Client: What surface does this minibinder cover on the CASTOR ACT domain-containing protein from Ferrimonas balearica?

The target is: MQQTTLTLTLLSERYTLHQLPPDTPIAPHWLSGGQLLSLTVTDDELSLLLPESVVIDSPRQEGPWRAFKVVGPLDFALVGIMARLSTTLANAGISLFALSTFDTDYLLVKADRCGDAASALRQSGHQVDLA

The 80-residue starting binder is: DEEKIRKAIATMEKYARQLGFDVSKAKLEATPGPHPFGDPAAIAVNARRKKDGSEHLVIRAPVFFDDGSILTLILRAVRN

A model of the two together, with the target as the first chain:
Amino acid sequence: MQQTTLTLTLLSERYTLHQLPPDTPIAPHWLSGGQLLSLTVTDDELSLLLPESVVIDSPRQEGPWRAFKVVGPLDFALVGIMARLSTTLANAGISLFALSTFDTDYLLVKADRCGDAASALRQSGHQVDLA
Amino acid sequence: DEEKIRKAIATMEKYARQLGFDVSKAKLEATPGPHPFGDPAAIAVNARRKKDGSEHLVIRAPVFFDDGSILTLILRAVRN
Repeated sequence: MQQTTLTLTLLSERYTLHQLPPDTPIAPHWLSGGQLLSLTVTDDELSLLLPESVVIDSPRQEGPWRAFKVVGPLDFALVGIMARLSTTLANAGISLFALSTFDTDYLLVKADRCGDAASALRQSGHQVDLA
Repeated sequence: DEEKIRKAIATMEKYARQLGFDVSKAKLEATPGPHPFGDPAAIAVNARRKKDGSEHLVIRAPVFFDDGSILTLILRAVRN
């Protein structure tokens, strides 16, 4: 892996991760709540990341999360950049979950660890901008 | 199997329509092999709103063929 200074931008919204049945119909208003919507469908579940302002009934929820957007092209290295950033946060004892949207990568951390995450990323040589 | 590909595309287009995207302008790509991120058996739907107000959608869906090979389909759409 190369050592590269990255810029990350903290998104303004808090997010909730929902666990739903895999056949749950997708609702059009889910997109209207913020900057990022992400869902993953498997045979076992629909895992849905929504802005906190979009309230749905779900049997299991995790949150609140805050999201750091990685600024830059994804073609750099699909896993190399994200692996390095994830290692930085893991070494600081910060639980995280990562999203790749093919064009842009996001790192999600618990909202109460957001300041520690920003500090760890900056100590690693990265620029962290608030949205 | 052409039928498996058609079903995967229909599912991707269904999600895009449900989220309010115009599938007639969507770009569809196919890449041999599994996608390197996340669960290779999962359909992944990601949308974001850019600073100019446009909304960008990327959907990834795997197709598993009987011979064990995998094709990754990617649908991209933009809404202003």

Consultant: It covers an exposed strand edge, pairing its own second strand alongside, and reaches the hydrophobic side chains and loops on either flank. All structures here are predicted, and every binding verdict is computed from them rather than measured.

Client: With that binder as the baseline, does a candidate carrying Y15L outperform it?

Consultant: No, they are predicted to perform alike. Tyr15, in the binder's first helix, rests against the target's Ile26. Leucine keeps that contact, so the aromatic ring seems dispensable.

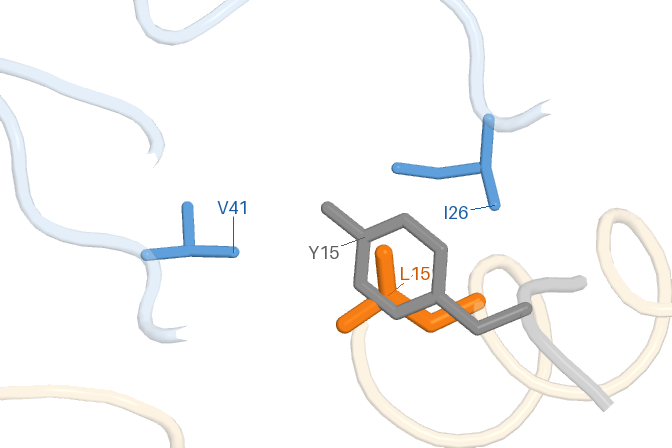
Y15L is shown with the old side chain in gray, the new in orange, and target Ile26 and Val41 in blue. Here and below, any dashes link polar atoms that lie close in one sampled model; the text follows the consensus of the predictions, so the two can differ.

Client: Is N46Q a gain, a loss or neutral?

Consultant: Neutral, by prediction. On the second strand, Asn46 hydrogen-bonds to target Ser38 and touches Thr101. The longer glutamine gives up that bond but lies against target Leu36, Thr101 and Tyr106, perhaps an even trade.

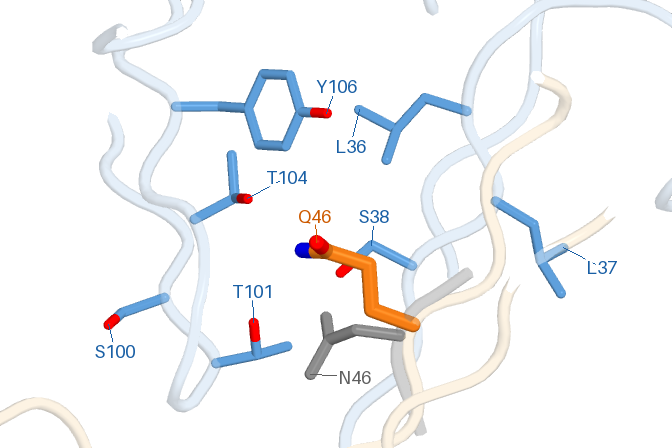
N46Q is shown with target Leu36, Ser38, Thr101 and Tyr106.

Client: Would A42S outcompete the baseline for the target?

Consultant: Plausibly not; the models look evenly matched. Alanine and serine both only graze target Thr40, Val41 and Thr42 from this loop, and the added hydroxyl finds no steady partner.

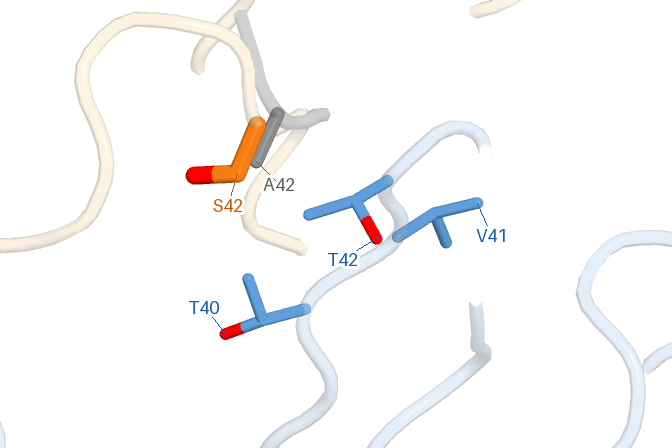
A42S is shown beside target Thr40, Val41 and Thr42.

Client: Does H35L outperform the baseline?

Consultant: No, expect similar binding. Both side chains lean on target Phe102 from a binder loop, suggesting that this contact doesn't need histidine's polar ring.

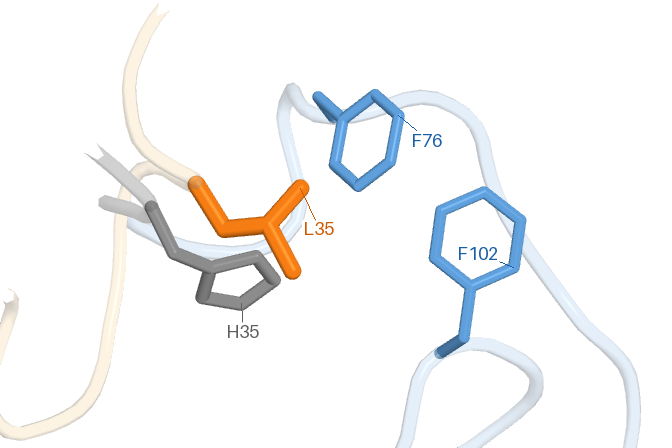
H35L is shown with target Phe76 and Phe102.

Client: How would you label I43D?

Consultant: Neutral in the predictions. This second-strand residue bonds backbone to backbone with target Val41, and aspartate does too. A main-chain contact probably explains why such different chemistry is tolerated.

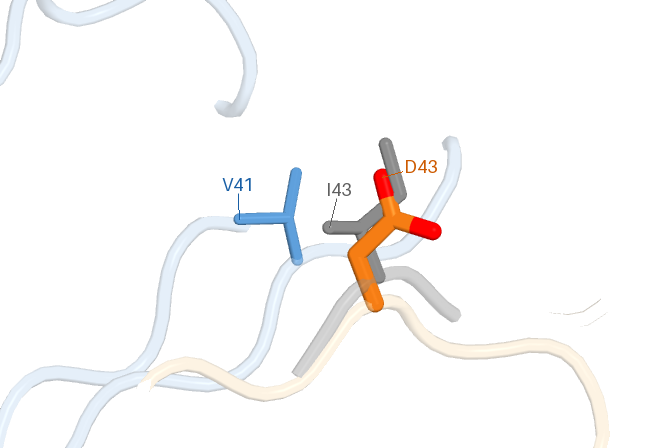
I43D is shown next to target Val41.

Client: Would L19G outcompete the baseline?

Consultant: No, it is predicted to lose. Leu19, in the first helix, sits against target Ile26, whereas glycine merely brushes Pro28 and Leu31. Binder Arg49 also loses its backbone bond to target Gln35, and binder Glu55 its contact with Leu31. Glycine likely removes hydrophobic cover and may loosen the helix.

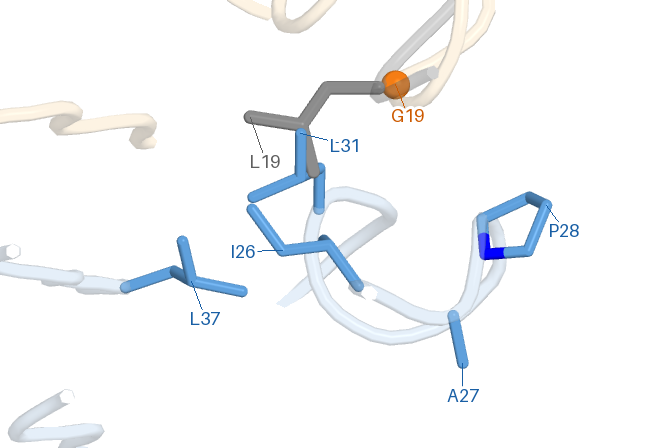
L19G is shown with target Ile26, Pro28 and Leu31.

Client: Does the V45E candidate do better than the baseline?

Consultant: No, it is predicted to underperform by a wide margin. Val45, midway along the second strand, meets target Leu39 through both backbone bonding and packing. With glutamate, no reliable bound arrangement emerges, so there are no new contacts to read. Burying a charge against leucine is the likely problem.

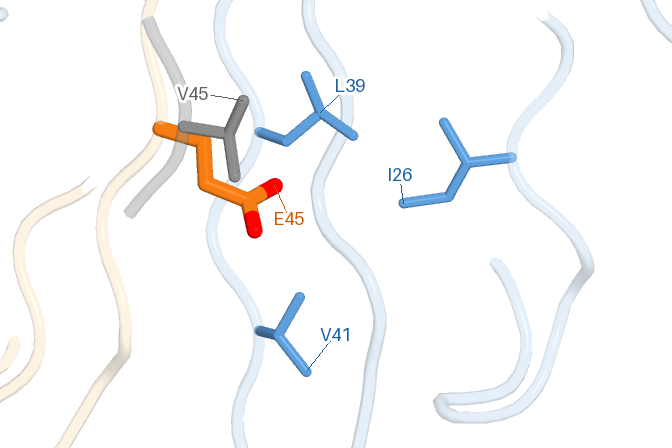
V45E is shown with target Ile26, Leu39 and Val41.

Client: Gain, loss or neutral for R48E?

Consultant: A predicted gain, and it becomes the baseline. On the second strand, Arg48 holds a positive charge near target Lys69. Glutamate instead nestles against target Leu36, Thr101 and Tyr106, hydrogen-bonding to the latter two. Those bonds and the relieved repulsion apparently outweigh having the target's negative Asp103 nearby.

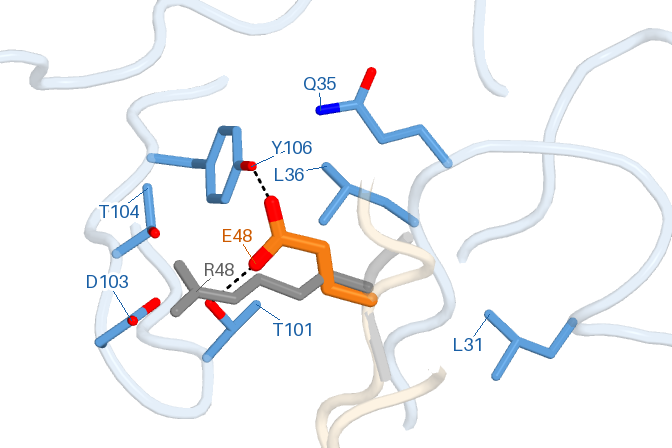
R48E is shown among target Leu36, Thr101, Asp103 and Tyr106.

Client: Would E48D outcompete that new baseline?

Consultant: Plausibly not; their computed binding is about even. Aspartate touches fewer neighbors but still hydrogen-bonds to target Thr101 and Tyr106, so either acid seems to serve. Glu48 stays.

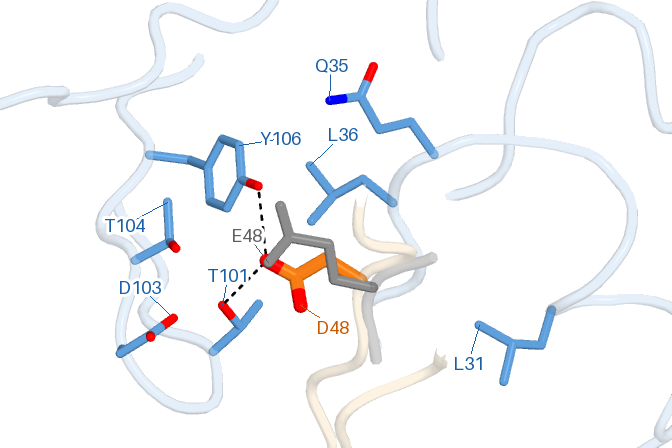
E48D is shown with target Leu36, Thr101 and Tyr106.

Client: Does R49T outperform the baseline?

Consultant: No, they are modelled as performing alike. Arg49 reaches from the second strand to bond with the target backbone at Leu31, Ser32 and Gly34. Threonine drops those bonds but retains the main-chain pairing with Gln35, which may matter more.

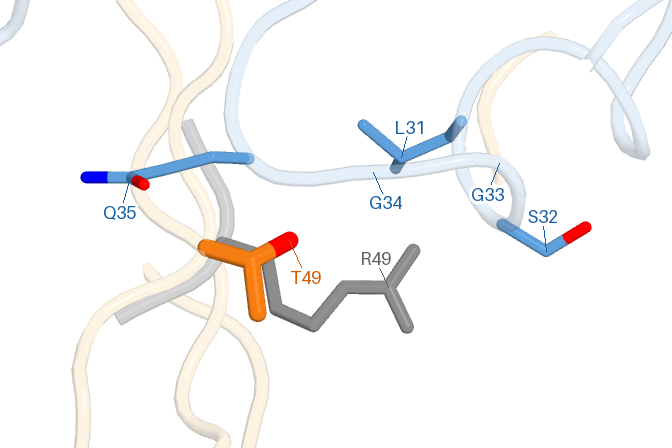
R49T is shown along the target stretch from Leu31 to Gln35.

Client: What label does the A44T mutation get?

Consultant: Gain, as predicted binding goes, so it joins R48E in the baseline. Ala44, on the second strand, skims target Leu39; threonine skims Leu39 and Thr40. Such faint contacts don't explain the result, though threonine's branched side chain generally favors strands and might steady this one.

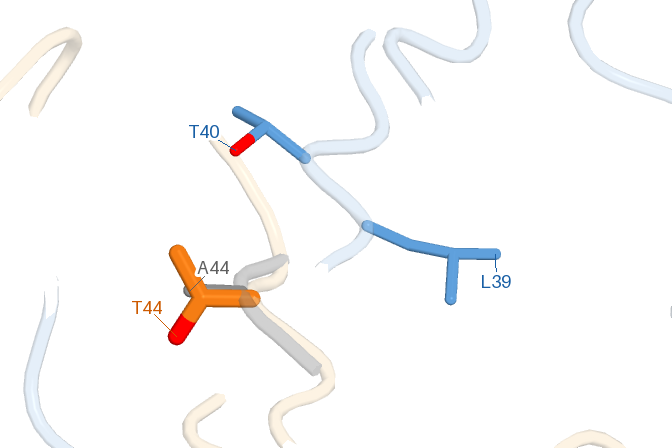
A44T is shown beside target Leu39 and Thr40.

Client: Would E55I outcompete this baseline?

Consultant: Yes, the prediction is that it would, and it is carried forward too. Both residues touch target Leu31 from the third strand, but isoleucine offers a nonpolar surface, probably a better match for leucine. Binder Leu19 now reaches Leu31 as well, while binder Ala47 stops packing against target Leu31 and Leu37.

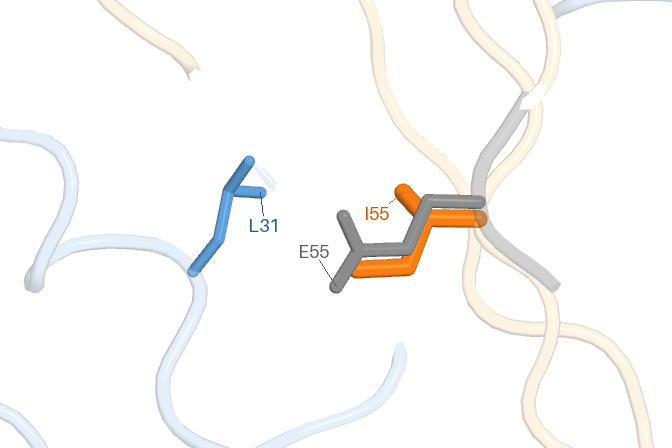
E55I is shown with target Leu31.

Client: Does A41N outperform the baseline?

Consultant: No, expect them to bind alike. This loop position hardly reaches target Val41 with either side chain, leaving asparagine little to add.

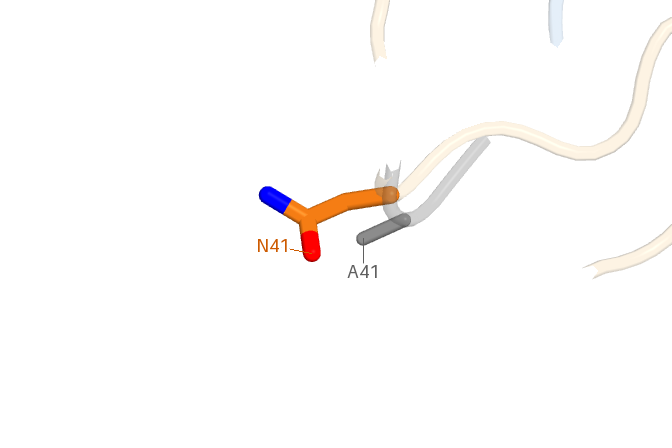
A41N is shown with no target residue close enough to draw.

Client: How does F64H rate: gain, loss or neutral?

Consultant: Computed as neutral. Neither ring makes lasting contact with the target from this third-strand position. Binder Phe37 shifts from target Ser100 to Ala98, with no evident benefit.

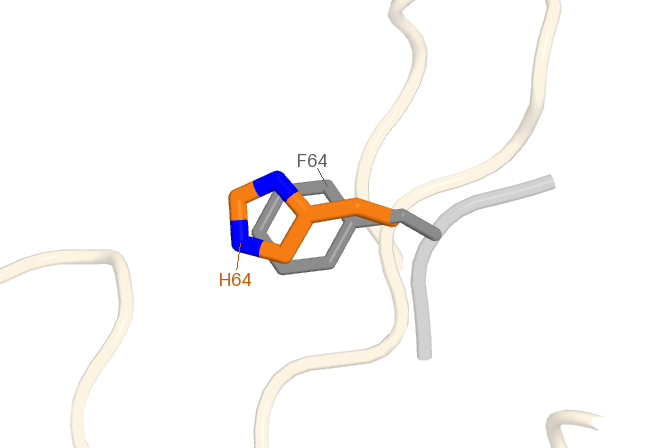
F64H is shown without any target residue in drawing range.

Client: Would K14R outcompete the baseline?

Consultant: Plausibly not; the predictions are evenly matched. The mutation preserves a positive charge on the first helix, and neither side chain steadily engages the target.

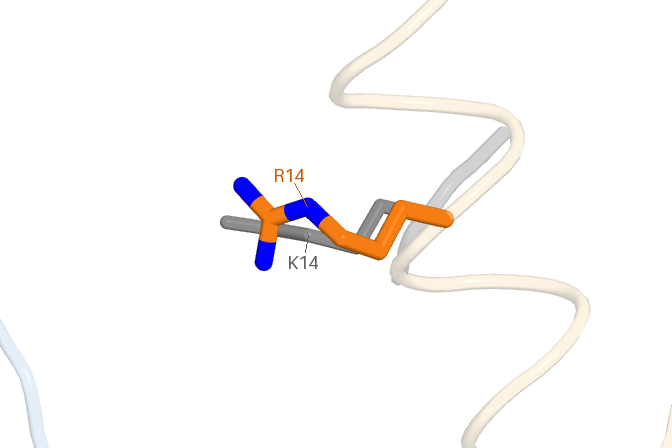
K14R is shown with no target residue near enough to appear.

Client: Does A47R outperform the baseline?

Consultant: No, their modelled binding is similar. Arginine keeps this second-strand position's backbone bond to target Leu37 and adds packing against Leu31 and Leu37. However, binder Tyr15, Phe37 and Arg49 lose contacts with target Val41, Ser100 and Leu31 respectively, which may cancel any benefit.

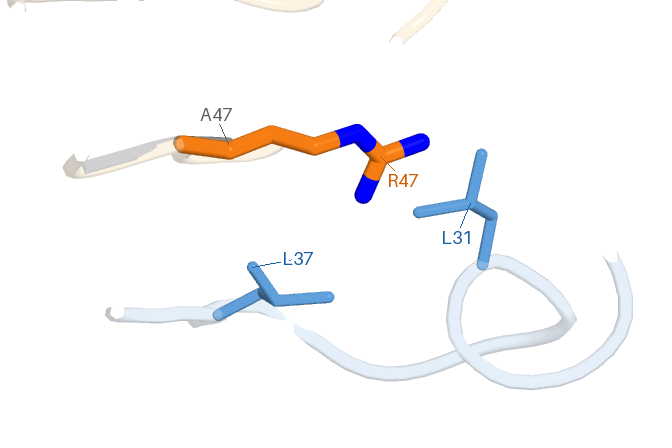
A47R is shown with target Leu31 and Leu37.

Client: Which candidate ranks best overall?

Consultant: The one combining R48E, A44T and E55I. Its interface is confidently modelled, and it is predicted to bind far better than the start.

Its sequence is: DEEKIRKAIATMEKYARQLGFDVSKAKLEATPGPHPFGDPAAITVNAERKKDGSIHLVIRAPVFFDDGSILTLILRAVRN

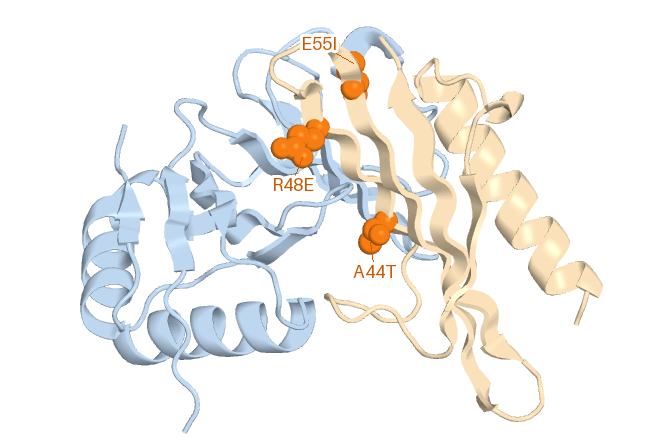
The whole complex is shown with the target pale blue, the binder pale orange, and the side chains changed by R48E, A44T and E55I as orange spheres.

Client: So what does this target want from a binder?

Consultant: The predictions favor a paired strand with hydrophobic cover beside it. Binder positions 43, 45, 47 and 49 bond through their backbones to target Val41, Leu39, Leu37 and Gln35. Positions 43, 47 and 49 each tolerate a very different side chain, but 45 favors nonpolar valine over glutamate. Threonine is preferred to alanine at 44, possibly for strand stability.

Around that strand, they favor leucine at binder position 19 and isoleucine at 55 to cover the target's Ile26 and Leu31 patch, plus an acid at 48 to hydrogen-bond with target Thr101 and Tyr106. They argue against a charge at 45, glycine at 19, and a positive side chain at 48 near the target's Lys69.